# Varying a nanobody against a DUF3299 protein

The target was a DUF3299 domain-containing protein from Aliidiomarina, possibly just one domain of it. Every structure and binding outcome here comes from prediction, and nothing was measured.

Target sequence: MIFQRSLVGLALLVFAGLQPLYADEKVYSIEWEDLMPAHILQMLDDIPMVEHDYSEDATDPFTDDWEDPYADAWNEILTSTEVVDAYENNIIRLPGFVVPLDVDDDQRVLSFFIVPYFGACIHVPPPPPNQLIYVADVDNAPPLRVESMYTAFWFTGRLKISEKQHDMGHAAYSMELLEMEKYQF

Starting nanobody: QVQLVESGGGSVQAGGSLRLSCAASGNTGILLAMGWFRQGPGKEREGVASIITSTGSTYYTDSVKGRFTISQDNAKNTIYLQMNSLKPEDTAMYFCAGMTYLFSGLLSPRYYYYWGRGTQVTVSS

This is the structural model for those sequences.
């Protein structure tokens, strides 16, 4: 009787310990553009497509005196640290890639940026600050190494509005990571 | 400033193939991604395939995966779309586009600033 009660109690504790810590919280599956402020999205929509005057191209294919009348709009879109606060402190899920920041002597990743596409911050300039997410703590990640940057993942975690400046980029968001899983495109 | 010129469109029977080309000229070094978009009659322009020029990473809309292949020749500043196993649903005006600043929406027209005039692809049953 005492032995059976102890076994049942232990089994209940083990079972309860295996449940996800966030099981009762809503998880918002989002896209990267959901983290871009509405006025920035409107600025993108207001910039007209350049459907060049093909008749002028036939006569003058190279003119260096053209100035982009939208250069200031592009600069704001690319450099703004403005954020969307709708998901702050909520659990989100989005796809992306790992850009290692801090790496130990064994090539294990200790912190990273989540980026929306492969090669961001490495082969091409970093995304805008509201399109980067900093992860300071890898306790809930699989064992990440530098070569993990080639794998797409689903990232699930609590979104924070917190800036991180690094040589690799400037993030306007951070995430308290809860789960990572490989993503097949 | 950049100019994009498509070629290779035409008419083909279902099951056939076409290869589209898009030649970029001008200040092409500013193009960080290039892509193919299409617009059918009465429909919105949709992404088909795109490529990040520096890494060669490719992206495809689901309806063309396994049938279409985007590729690039950086020496010629040209991208290609090899279209195999064509279906009547692929009938559209096909546009080449260039992205000057990288965003996650690599198949979204919203983020592409430079556009060609398009080339018509017609697939008969």
């Amino acid at each position: 009787m005492i032995f059976q009660r102890s076994l049942v109690g232990l089994a209940l504790l083990v079972f309860a310990g295996l449940q996800p810590l966030y099981a009762d919280e809503k998880v918002y599956s989002i896209e990267w553009e959901d983290l871009m402020p509405a006025h920035i999205l409107q600025m993108l929509d207001d910039i007209p497509m350049v459907e060049h005057d093909y008749s002028e191209d036939a006569t003058d294919p190279f003119t260096d005196d053209w100035e982009d009348p939208y250069a200031d709009a592009w600069n704001e879109i690319l450099t703004s640290t403005e954020v969307v606060d709708a998901y702050e402190n909520n659990i989100i899920r989005l796809p992306g890639f790992v850009v290692p920041l801090d790496v130990d002597d064994d090539q294990r990743v200790l912190s990273f940026f989540i980026v929306p596409y492969f090669g961001a911050c490495i082969h091409v300039p970093p995304p805008p600050p509201n399109q980067l997410i900093y992860v300071a703590d890898v306790d809930n990640a699989p064992p990440l190494r530098v070569e993990s940057m080639y794998t797409a993942f689903w990232f699930t975690g609590r979104l924070k509005i917190s800036e991180k400046q690094h040589d690799m980029g400037h993030a306007a968001y951070s995430m308290e990571l809860l789960e990572m899983e490989k993503y097949q495109f | 400033q950049v100019q994009l010129v498509e070629s290779g469109g035409g008419s083909v029977q279902a099951g056939g193939s076409l290869r589209l080309s898009c030649a970029a000229s001008g200040n092409t070094g500013i193009l960080l991604a290039m892509g193919w978009f299409r617009q059918g009659p009465g429909k919105e322009r949709e992404g088909v395939a795109s490529i990040i020029t520096s890494t060669g990473s490719t992206y495809y809309t689901d309806s063309v995966k396994g049938r279409f292949t985007i590729s690039q020749d950086n020496a010629k500043n040209t991208i290609y779309l090899q279209m195999n196993s064509l279906k009547p649903e692929d009938t559209a005006m096909y546009f080449c586009a260039g992205m000057t600043y990288l965003f996650s929406g690599l198949l979204s027209p919203r983020y592409y600033y430079y556009w060609g005039r398009g080339t018509q692809v017609t697939v008969s049953s």

Residues are numbered sequentially along each chain, without an antibody numbering scheme.

The nanobody bound mainly through CDR3. Its Y101 and F103 rested on the target helix bearing W74, I77 and L78, while its R110 paired with the target's E33 and D45. Binder Y113 and framework W115 formed backbone hydrogen bonds with target V50, and CDR2 touched target Y117 and H123.

Each variant made one replacement in the nanobody and was compared with the baseline, the best design up to then.

## Y101L

In CDR3, Y101L was computed to be strongly unfavorable. The tyrosine had packed against target W74 and L78, whereas the leucine variant could not be placed with confidence. This helical surface may need a broad aromatic ring.

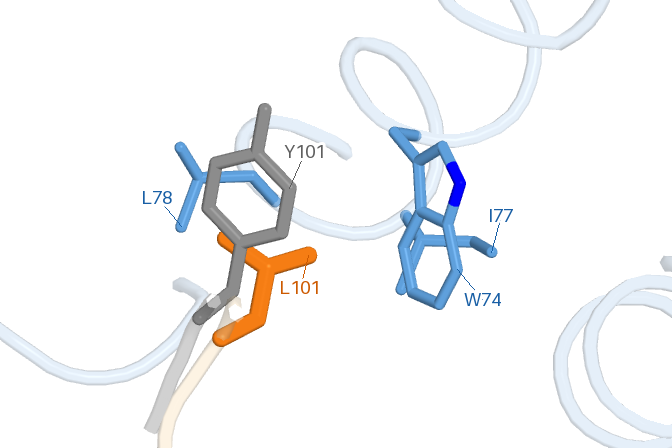
Y101L beside target W74, I77 and L78, with the old side chain gray, the new one orange and target residues blue. These views use one predicted model apiece and draw its polar contacts as dashes; only those that persist from model to model count as bonds in the text.

## S104I

The CDR3 replacement S104I was computed to be unfavorable. Serine had sat against target W32 and P116; isoleucine kept P116 but exchanged W32 for Q131. Binder L102 also left target Y117 and V124 for L44 and I77, suggesting that the branched side chain pushed the loop aside.

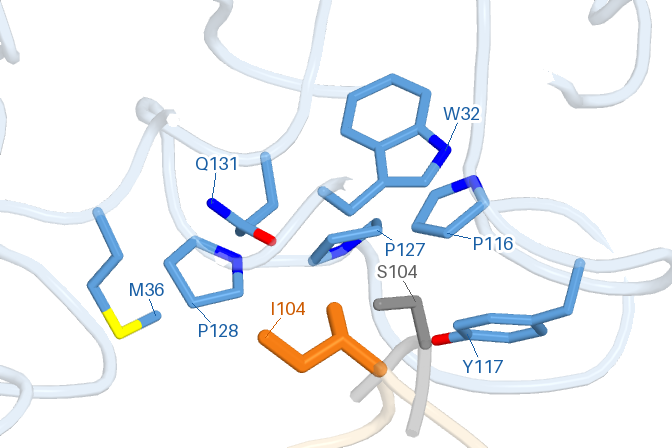
S104I with target residues including W32, P116 and Q131.

## S104A

Alanine at the same position was computed to be favorable. It kept serine's contacts with target W32 and P116, and a small methyl group probably suits these nonpolar rings better than a hydroxyl does. S104A entered the baseline.

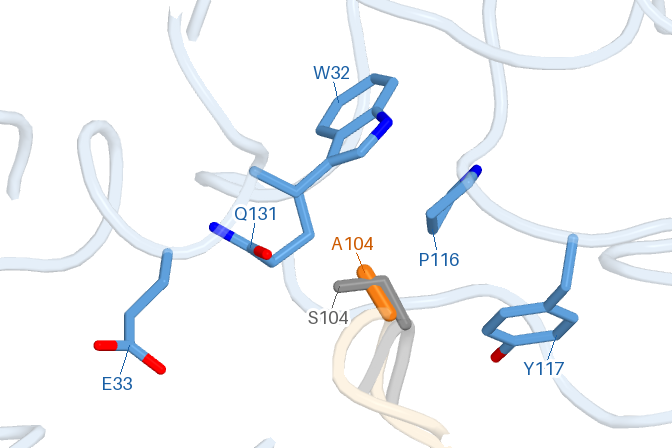
S104A with target residues including W32 and P116.

## R110S

For R110S in CDR3, the computed effect was sharply unfavorable. Arginine had formed salt bridges with target E33 and D45 while lying against L41 and L44. Serine has neither that charge nor that reach, and no reliable pose emerged.

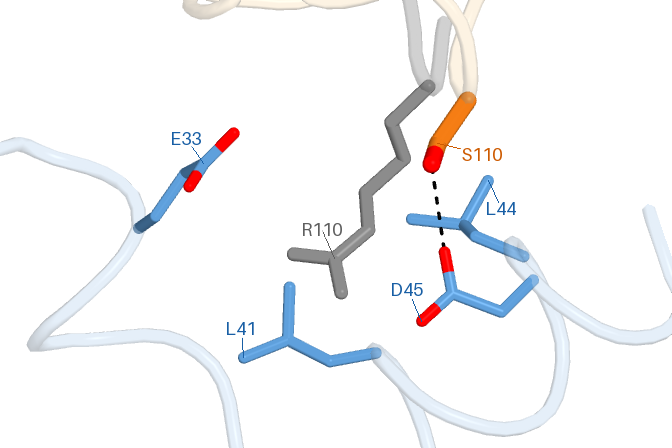
R110S near target E33, L41, L44 and D45.

## R110K

R110K was also computed to be highly unfavorable. Lysine retained the salt bridge to target E33 but lost D45 and both leucines. Positive charge alone seems insufficient, perhaps because spanning the two acids takes arginine's wide guanidinium group.

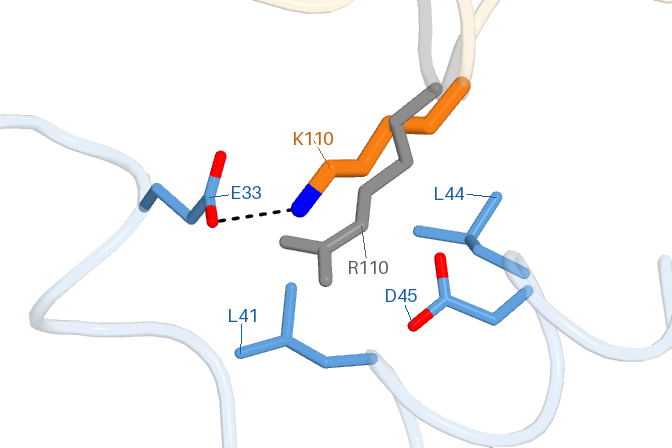
R110K near target E33, L41, L44 and D45.

## Y113W

Enlarging this CDR3 ring to tryptophan was computed to be unfavorable. The new residue kept tyrosine's packing on target I47 and W74 and its backbone bond with V50, and added L44. The contacts do not explain the decline.

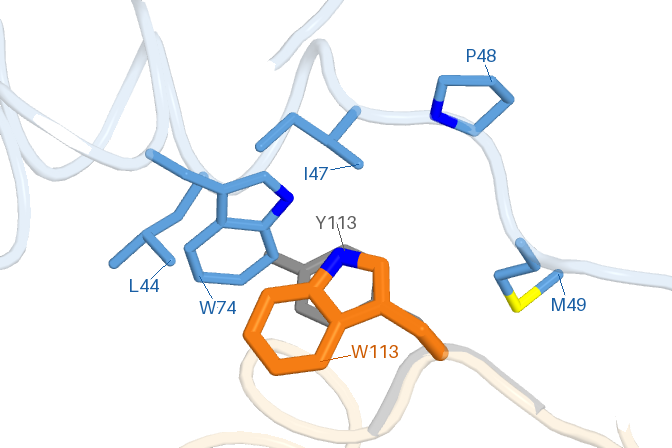
Y113W with target residues including L44, I47 and W74.

## S54L

In CDR2, S54L was computed to be unfavorable. Serine had only grazed target V124, and leucine packed against it. Closer nonpolar contact was evidently not enough, though the reason is unclear.

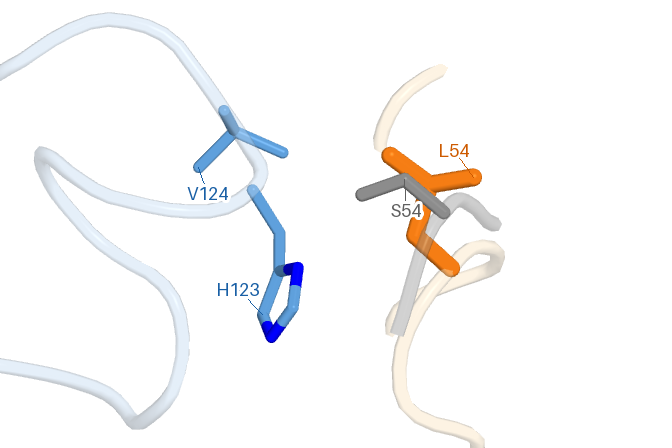
S54L beside target H123 and V124.

## T55P

Proline at the next CDR2 position was computed to be unfavorable. Threonine had touched target F118 and H123; proline held only F118. New contacts elsewhere, including binder L32 with target V124, did not compensate. Proline's constrained backbone may have altered how the loop sat.

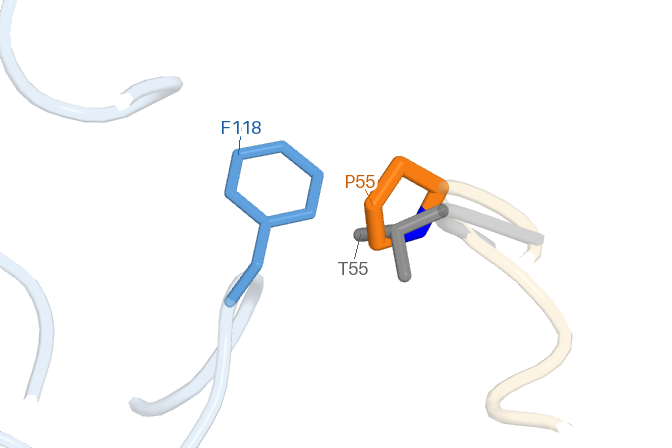
T55P beside target F118, with the old binder superimposed on the new pose.

## L102F

The CDR3 replacement L102F was computed to be very unfavorable. Leucine had packed on target Y117 and V124, but phenylalanine lay against W74, I77, L78 and P128 instead. The larger ring may not have fitted the original site, and its new partners were apparently poor substitutes.

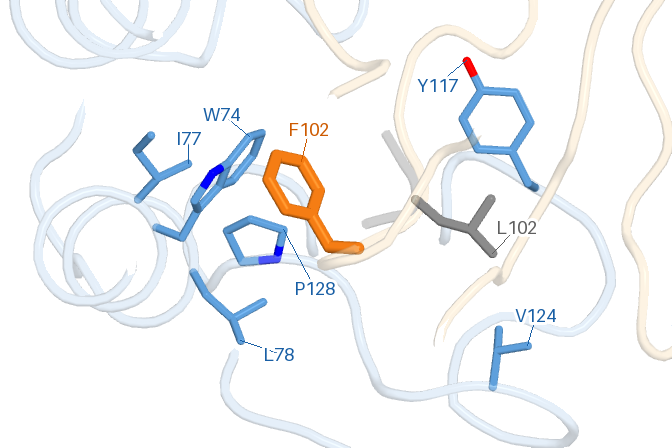
L102F with target W74, I77, L78, Y117, V124 and P128.

## R110D

Reversing the charge with R110D was computed to be severely unfavorable, and left no trustworthy pose. Aspartate would be expected to repel target E33 and D45, the residues arginine had bridged.

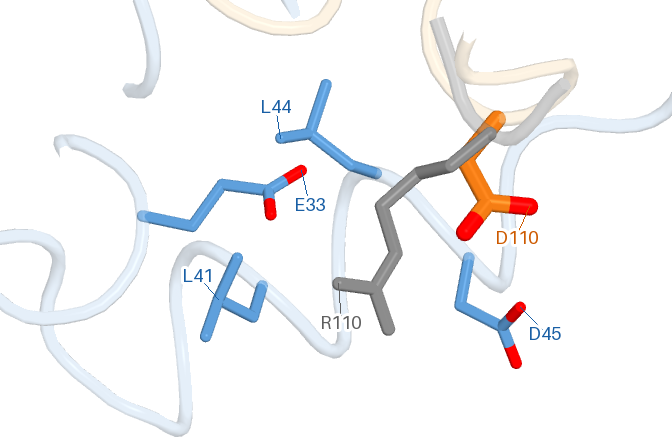
R110D near target E33, L41, L44 and D45.

## S54R

Arginine at CDR2 position 54 was computed to be favorable. It turned serine's glancing contact with target V124 into packing, but so had leucine, so the contacts leave the gain unexplained. A positive charge might suit this acidic target, although the arginine formed no salt bridge. S54R joined S104A in the baseline.

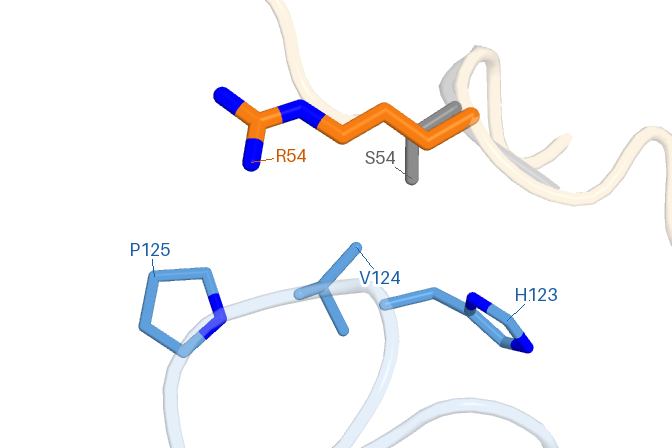
S54R beside target H123, V124 and P125.

## L102G

Removing the side chain with L102G was computed to be unfavorable. Leucine's packing on target Y117 and V124 disappeared, as did its backbone hydrogen bond to Y117. Glycine merely brushed Y117, P127 and P128. Together with L102F, this suggested a site suited to a medium-sized nonpolar group.

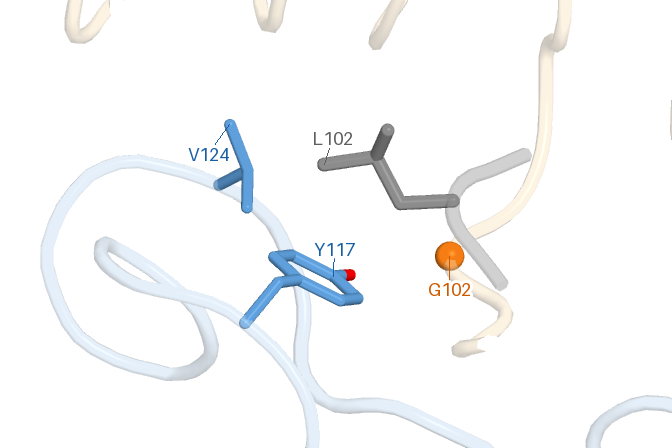
L102G beside target Y117 and V124.

## Y112G

Y112G, also in CDR3, was computed to be strongly unfavorable. The tyrosine had scarcely touched target M49, yet without it the binding pose became uncertain. Direct contacts cannot account for this; the residue may support the shape of CDR3, which glycine would loosen.

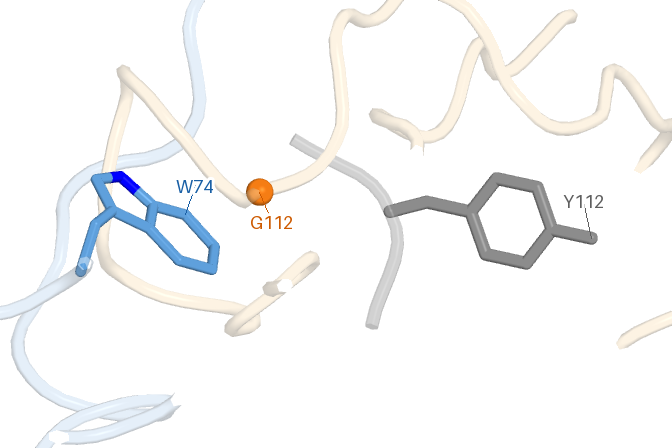
Y112G near target W74, with the variant superimposed on the earlier design's pose.

## A104Y

The computed effect of A104Y was heavily unfavorable. Tyrosine touched target W32 and P116 just as alanine had, but binder R110 lost target L41 and binder Y113 lost target P48. Despite new contacts elsewhere, bulk at 104 again appeared to disturb other parts of CDR3.

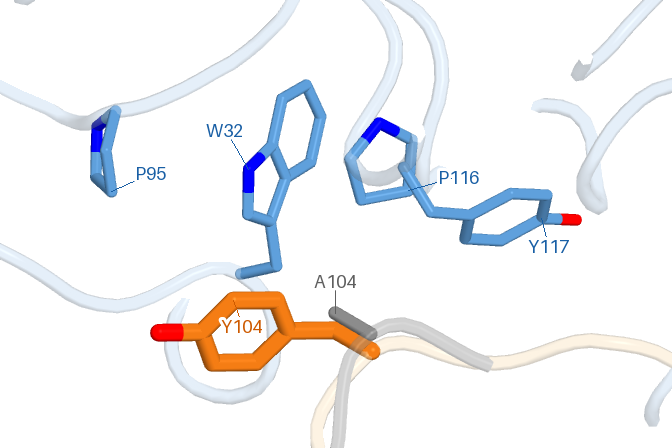
A104Y with target W32, P95, P116 and Y117.

## Y113F

Y113F was computed to be roughly neutral, and the baseline kept tyrosine. Phenylalanine preserved packing on target I47 and W74 and the backbone bond with V50, while trading side-chain contact with P48 and V50 for L44. The hydroxyl thus seemed dispensable.

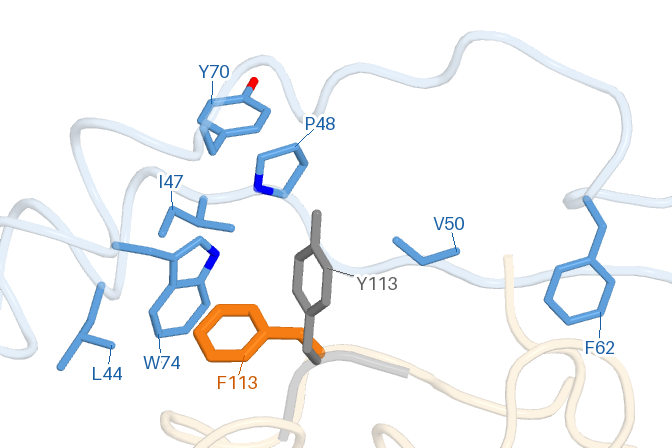
Y113F with target residues including L44, I47, P48, V50 and W74.

## Y113A

Trimming the same residue to alanine was computed to be unfavorable. The backbone bond with target V50 survived, but all packing on I47, P48, V50 and W74 was lost. The ring probably contributes by covering this nonpolar patch.

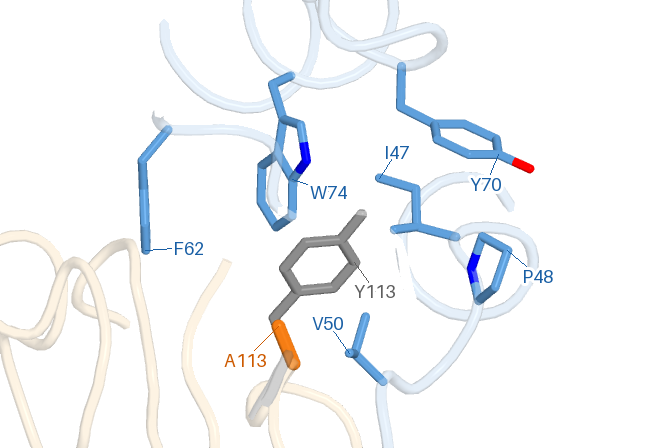
Y113A with target residues including I47, P48, V50 and W74.

## The resulting design

The best design carried S54R+S104A. Its predicted binding was much more favorable than that of the starting nanobody, with moderate confidence in the modelled interface.

Final nanobody: QVQLVESGGGSVQAGGSLRLSCAASGNTGILLAMGWFRQGPGKEREGVASIITRTGSTYYTDSVKGRFTISQDNAKNTIYLQMNSLKPEDTAMYFCAGMTYLFAGLLSPRYYYYWGRGTQVTVSS

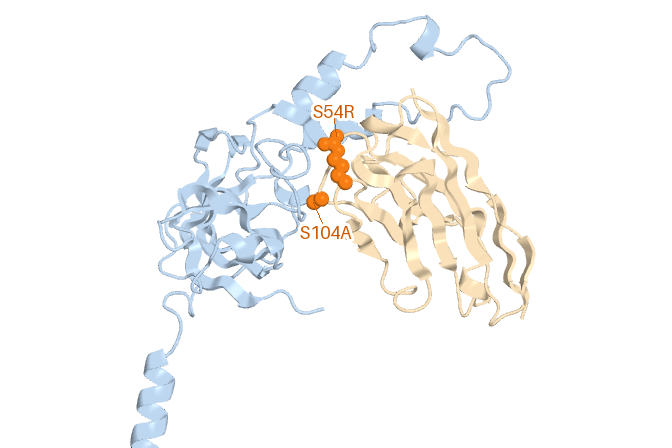
The final complex, with the target pale blue, the binder pale orange and the changed side chains as orange spheres.

## What this target wants from a binder

The predictions favor an interface carried by CDR3, with closely matched side chains. Binder 101 favors tyrosine over leucine against target W74 and L78, and 102 favors leucine against Y117 and V124. Position 104 needs a small residue beside target W32 and P116, with alanine the best tried. Position 110 calls for arginine to bridge target E33 and D45, and 113 accepts tyrosine or phenylalanine against target I47 and W74. In CDR2, arginine is preferred at 54 and threonine at 55.

Binder F103, Y111 and W115 also contacted the target in both the starting and final models, but were never varied.

The predictions argue against bulk at 104, phenylalanine or glycine at 102, and even a conservative lysine at 110. They also disfavor tryptophan or alanine at 113, leucine at 54, proline at 55 and glycine at 112. Added contacts did not guarantee better predicted binding, and a residue with almost none could still matter.